# Fitting a minibinder to MscS, mutation by mutation

The surface I want to show you is a patch of strands, two loops and the edge of a helix on the mechanosensitive ion channel protein MscS from Bacteroidales. Its partner was a 68-residue minibinder with three helices.

The target sequence: MSGRLRVGDYIECDGIRGKVDNITYQSTQIEAVDGSIMAFPNSSLFAKNFKNLTRNNSYEFLGLPVGVAYGTDVEHARKVILNALAPLRKSDKFGRQVVEEKYGIQVVLNGFGDSSVDLVVKQYVLVDQRTGYIAAANERIYNALNASGIEIPFPQRDLNIRQMPSSDAN

The starting binder: SSVEKLLRDFRNRLRNMRKKATPAFLRSLFGISEDASPEEVYEEAERFLRELFEPELREEARREARRQ

In silico complex, binder last:
Amino acid sequence: MSGRLRVGDYIECDGIRGKVDNITYQSTQIEAVDGSIMAFPNSSLFAKNFKNLTRNNSYEFLGLPVGVAYGTDVEHARKVILNALAPLRKSDKFGRQVVEEKYGIQVVLNGFGDSSVDLVVKQYVLVDQRTGYIAAANERIYNALNASGIEIPFPQRDLNIRQMPSSDAN
Amino acid sequence: SSVEKLLRDFRNRLRNMRKKATPAFLRSLFGISEDASPEEVYEEAERFLRELFEPELREEARREARRQ
């Protein structure tokens, strides 16, 4: 496939990722993740080893953190999460596999936190579908864990004073 | 260094595991033998966590060596 660039493509070069904002006869403007705009001479950019993440149907690793209470049956939580995400593995409305099929979705231990046993949901997702996938996946995981009675701890912090019992426990 | 930071983070994870996870929980989580003593359970769980950690440490060490 051609290595040509188009406005809107995501590219990565020298560890810098950005969206092509503008292409002129002599230069290409990239908007980096932090919103900064960089301009590269086209000759310099094409002399480099860059990746066109959009045009190659590029997949990117995604690790979604999920915390569960200490003592949770982790195998049960894994199954609940995998079942909740199964519908997202299907092709998108444009016929592309949003989740890279070969590696699938894996739920693995990531660590032991102050309030939770930290799991991570691992998959590879099409770069240009990543944001929508994250939103859909997080919602499905949250709803499924709650529906299954699996506790999702939250960080210790002051409770809403309006919600405090009249006992003045605070 | 970034390698030192990774090592500190890993040690913190081990500390949390020992403080907050029971041997019974770890036996279930990692499939550790019922015959293992509590200390053996923690040692085995550390081995599993080290195996998860080692690829990240190896990659960071490679990067640091390149910067020299």
């Amino acid at each position: 496939m051609s290595g040509r660039l188009r406005v809107g493509d995501y590219i990565e070069c020298d560890g810098i990722r950005g969206k092509v904002d503008n292409i002129t006869y002599q230069s290409t403007q990239i908007e980096a993740v932090d919103g900064s705009i960089m301009a590269f001479p086209n000759s310099s950019l094409f002399a480099k080893n860059f990746k066109n993440l959009t045009r190659n149907n590029s997949y990117e690793f995604l690790g979604l953190p999920v915390g569960v209470a200490y003592g949770t049956d982790v195998e049960h939580a894994r199954k609940v999460i995998l079942n909740a995400l199964a519908p997202l593995r299907k092709s998108d409305k444009f016929g592309r596999q949003v989740v890279e099929e070969k590696y699938g979705i894996q739920v693995v231990l990531n660590g032991f936190g102050d309030s939770s046993v930290d799991l991570v949901v691992k998959q590879y997702v099409l770069v240009d579908q990543r944001t929508g996938y994250i939103a859909a996946a997080n919602e499905r995981i949250y709803n499924a864990l709650n529906a299954s009675g699996i506790e999702i701890p939250f960080p210790q912090r002051d409770l809403n004073i309006r919600q405090m019992p009249s006992s003045d426990a605070n | 260094s970034s390698v030192e930071k990774l090592l500190r983070d890993f040690r913190n994870r081990l500390r949390n595991m020992r403080k907050k996870a029971t041997p019974a929980f770890l036996r279930s989580l990692f499939g550790i033998s019922e015959d293992a003593s509590p200390e053996e359970v923690y040692e085995e769980a550390e081995r599993f966590l080290r195996e998860l950690f080692e690829p990240e440490l190896r990659e960071e060490a490679r990067r640091e060596a390149r910067r020299q």

Nothing here was measured; every structure and outcome is a prediction. On the target, keep an eye on Y70 through V74, L109 through D114, V117 and K122. Every mutation was made in the binder, on the best design so far, which I'll call the baseline.

## Step 1: A21Y

A21 sat in the loop after helix 1. The starting binder could not be placed reliably, so none of its residues had known partners. The predicted interaction between the target and the A21Y variant suffered. Its placement was uncertain too, so contacts can't tell us why.

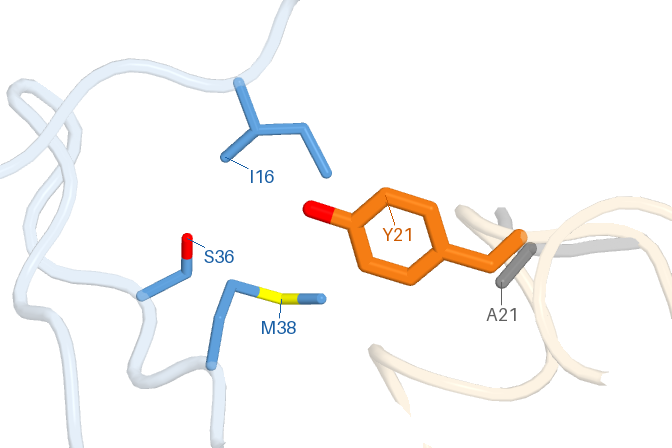
A21Y near target I16, S36 and M38, with the old binder laid onto the new pose (old side chain gray, new one orange, target residues blue). In every panel, a dashed line is a polar contact in that particular model; the discussion ignores those that don't recur across predictions.

## Step 2: L26Y

Back on the starting binder, a leucine in helix 2 became tyrosine. As a result of L26Y, computed affinity decreased, again without a trustworthy structure to explain it.

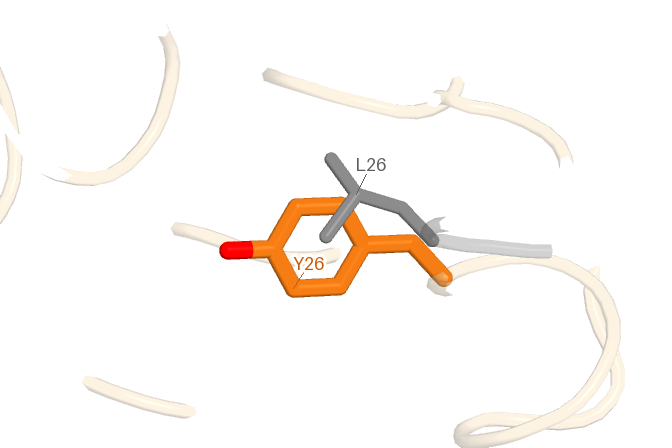
L26Y, with the old binder laid onto the new pose and no target residue close enough to draw.

## Step 3: F30Y

This mutation added a hydroxyl to a ring in helix 2. If I had to sum up the prediction for F30Y in a word, it'd be worse. The binder's position remained unresolved.

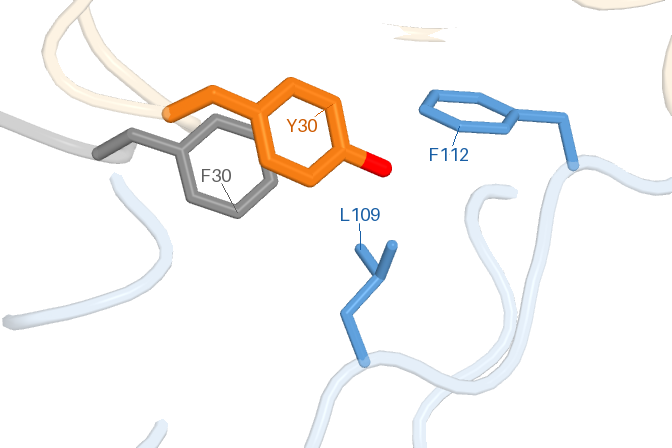
F30Y beside target L109 and F112.

## Step 4: N16K

In helix 1, a neutral amide gave way to a positive charge. The N16K variant was predicted to be a weaker binder than the baseline, with no dependable contacts to interpret.

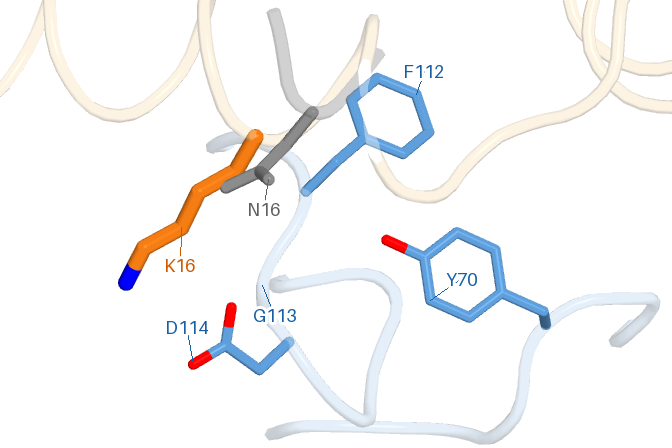
N16K with target Y70, F112, G113 and D114.

## Step 5: M17L+L49V

Two hydrophobic residues changed together, in helices 1 and 3. The modelled interaction with the target was essentially unaffected. The placement was still doubtful, and the starting binder stayed the baseline.

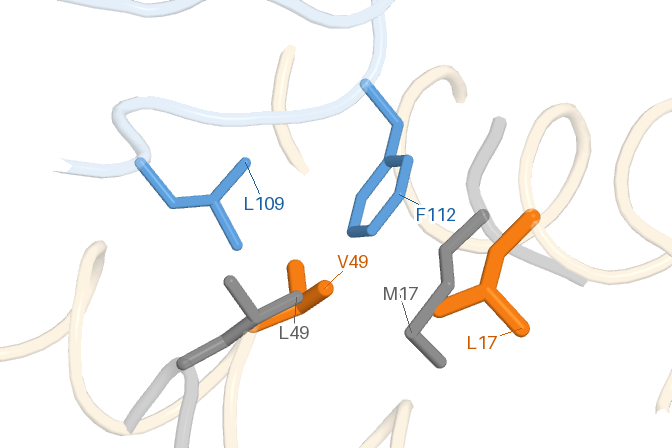
M17L+L49V with target L109 and F112.

## Step 6: K20H+S28K

Helix 1 traded a lysine for histidine, and helix 2 a serine for lysine. As a result of K20H+S28K, predicted affinity increased, and this became the baseline.

Now we had a credible pose. Binder H20 rested against target Y70 and hydrogen-bonded to the backbone of D114, while binder K28 formed a salt bridge with target D73. Holding both loops may have settled the binder, though I can't credit either mutation alone.

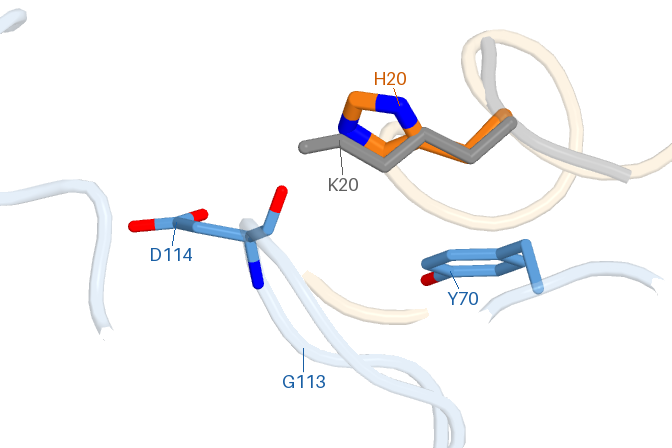
K20H with target Y70, G113 and D114, the old binder laid onto the new pose.

## Step 7: A21F

Binder A21, which lay against target Y70, became phenylalanine. In a word, the prediction was worse, and by a wide margin. The reliable pose vanished. Since tyrosine had also fared poorly here, I suspect there was too little room for a ring.

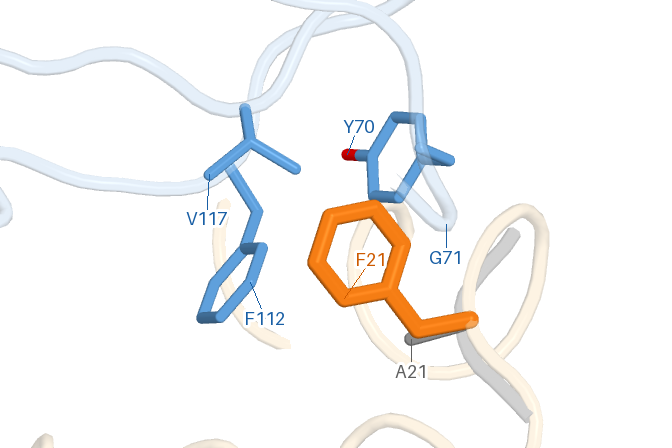
A21F laid onto the earlier design's pose, with target Y70, G71, F112 and V117.

## Step 8: L49Y

In helix 3, L49 touched target F112. The L49Y variant was a stronger predicted binder than the baseline, and replaced it.

The tyrosine spread across target L109, G111 and F112 and hydrogen-bonded to the backbone of N110. Binder H20 also gained packing against target D114. Glycine leaves a strand exposed, which probably suited a broad ring with a polar tip.

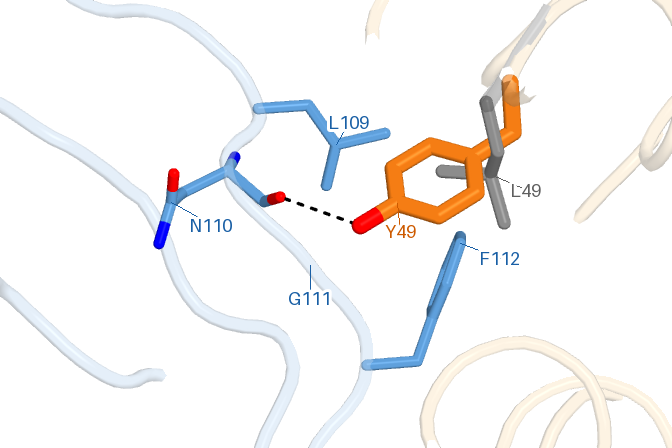
L49Y with target L109 through F112, the old binder laid onto the new pose.

## Step 9: F25G

F25, in helix 2, nestled against target G71, V74 and V117. The computed interaction between the target and the F25G variant suffered badly, and the binder could no longer be placed with confidence. Removing the ring likely emptied a hydrophobic contact, and glycine may also have loosened the helix.

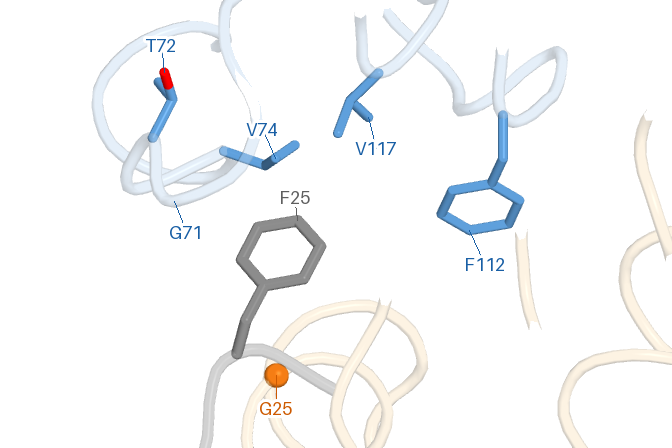
F25G with target G71, T72, V74, F112 and V117.

## Step 10: F25L+R66H

The same F25 became leucine, while R66 in helix 3, which had no lasting target contact, became histidine. As a result, expected affinity decreased.

L25 only grazed target Y70, T72, V74 and V117, and binder H66 found no steady partner, although binder L26 gained contact with target F112. Leucine probably filled the ring's space poorly, but R66H may have contributed.

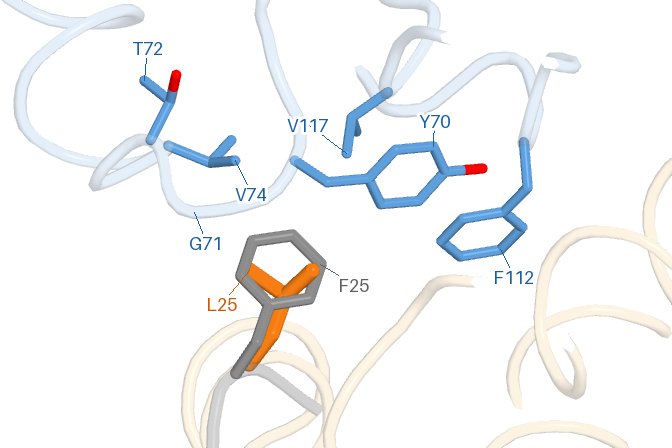
F25L with target Y70, G71, T72, V74, F112 and V117.

## Step 11: R13S

R13, in helix 1, hydrogen-bonded to the backbone of target N110. My word for the R13S prediction would be better, and the mutation joined the baseline.

Serine bonded to the backbone of target F112 instead, and binder L52 picked up target L109. A shorter side chain may have let the binder sit closer to the strand.

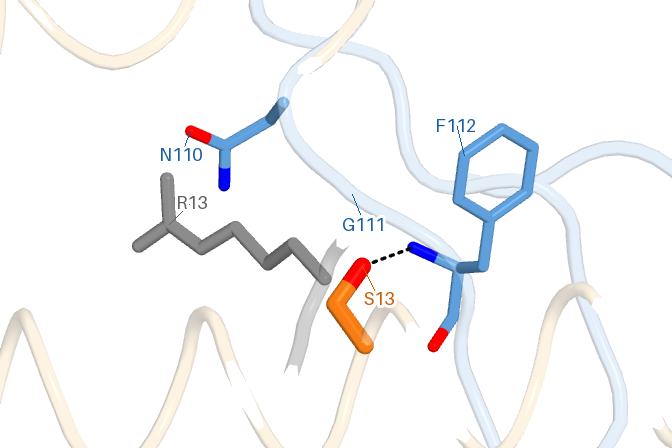
R13S with target N110, G111 and F112.

## Step 12: S13T

That serine, bonded to the target's F112 backbone, next gained a methyl group. The S13T variant was modelled as a far weaker binder than the baseline. Threonine pressed against target G111 and F112 but lost the hydrogen bond, perhaps because its branch turned the hydroxyl away.

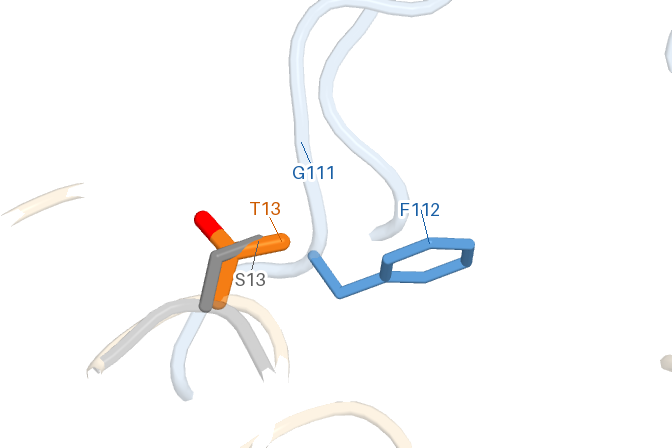
S13T with target G111 and F112, the old binder laid onto the new pose.

## Step 13: L26N

Binder L26 leaned on target F112. The predicted interaction between the target and the L26N variant suffered. Asparagine hardly reached the ring, and a polar amide was presumably a poor replacement for hydrocarbon there.

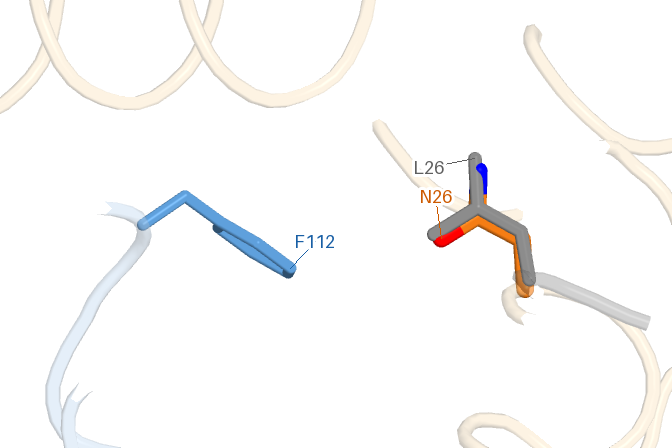
L26N beside target F112.

## Step 14: L29D

One turn along helix 2, L29 touched both V74 and F112 of the target. As a result of L29D, computed affinity fell sharply.

Aspartate kept V74 but lost F112, even as binder S13 gained packing on that residue. The likely cost was burying a charge against a hydrophobic surface.

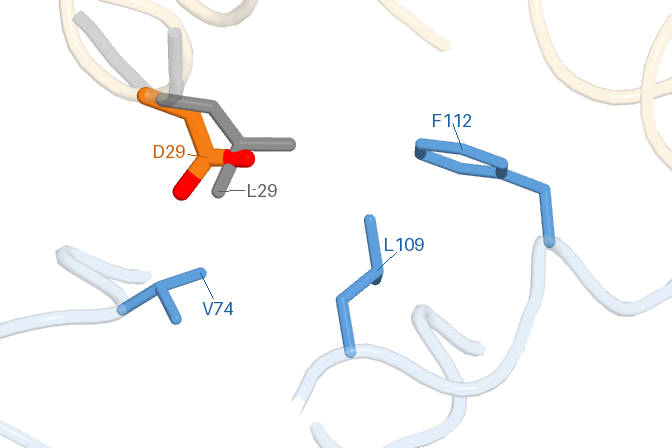
L29D with target V74, L109 and F112.

## Step 15: S13D

Binder S13, with its bond to the target's F112 backbone, now became aspartate. If I had to sum up this prediction in a word, it'd be neutral, so serine stayed.

Aspartate kept the bond and packed against target G111 and F112, while binder L52 lost target L109. Set beside threonine, this suggests that the bond mattered more than added packing.

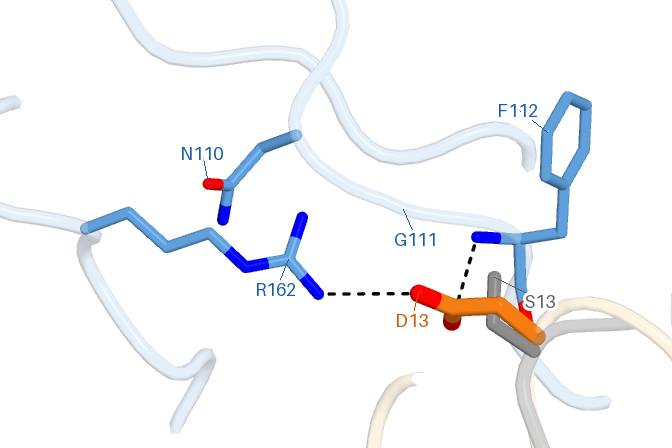
S13D with target N110, G111, F112 and R162, the old binder laid onto the new pose.

## Step 16: N16K

In this baseline, binder N16 lay against target F112 and G113, hydrogen-bonding to the F112 backbone and to D114. The N16K variant was about level with the baseline in predicted binding, and was not kept.

Lysine touched all three residues and swapped the hydrogen bonds for a salt bridge with D114, plausibly an even trade. The same mutation had hurt the starting binder, so its effect depended on the background.

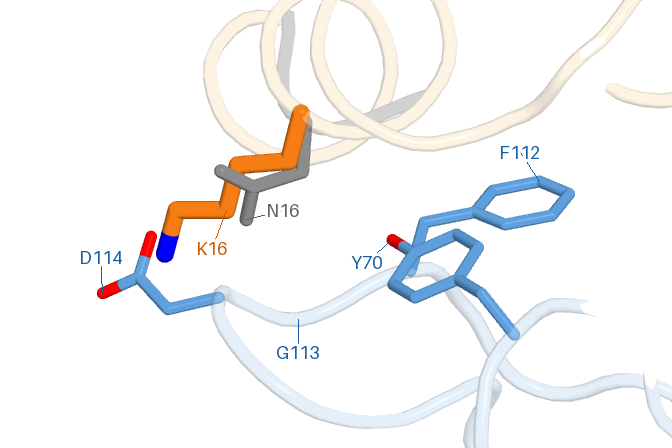
N16K with target Y70, F112, G113 and D114.

## Step 17: H20K+Y49L

Two positions reverted to their starting residues. Binder H20 had held target Y70 and D114, and binder Y49 the target strand from L109 to F112. The modelled interaction between the target and this variant suffered.

The pose changed and both backbone hydrogen bonds disappeared. K20 kept only target Y70, and L49 just brushed target L109 and N110. Step 8 suggests that losing tyrosine mattered, but histidine's share can't be separated.

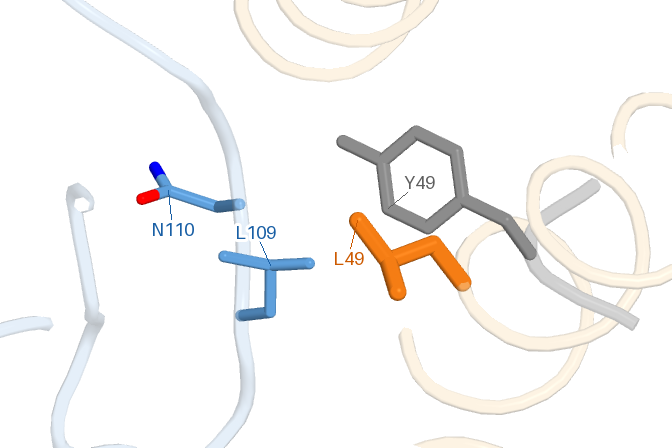
Y49L with target L109 and N110, the old binder laid onto the new pose.

## R13S+K20H+S28K+L49Y

The best design was the baseline from step 11. With these four mutations, it was predicted to be far better than the start, and its interface was confidently modelled.

Its sequence: SSVEKLLRDFRNSLRNMRKHATPAFLRKLFGISEDASPEEVYEEAERFYRELFEPELREEARREARRQ

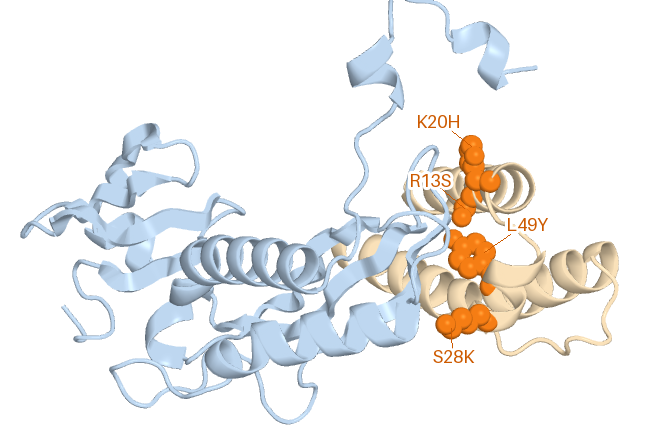
The whole complex, with the target pale blue, the binder pale orange and the side chains of R13S+K20H+S28K+L49Y as orange spheres.

So what does this target want? The predictions favor hydrophobic cover for target F112, supplied by binder M17, L26, L29 and F30. They also favor phenylalanine at binder position 25, against target V74 and V117, and tyrosine at 49, along the target strand, with binder L52 meeting target L109.

Around that core, they favor hydrogen bonds to the target backbone, from serine or aspartate at binder position 13 and from H20 and Y49. Position 16 accepted asparagine or lysine in this pose. Binder K28 and E56 formed salt bridges with target D73 and K122, respectively, though neither was tested alone.

They argue against large rings at binder position 21, threonine at 13, a smaller side chain at 25, and added polarity or charge at 26, 29 or 30.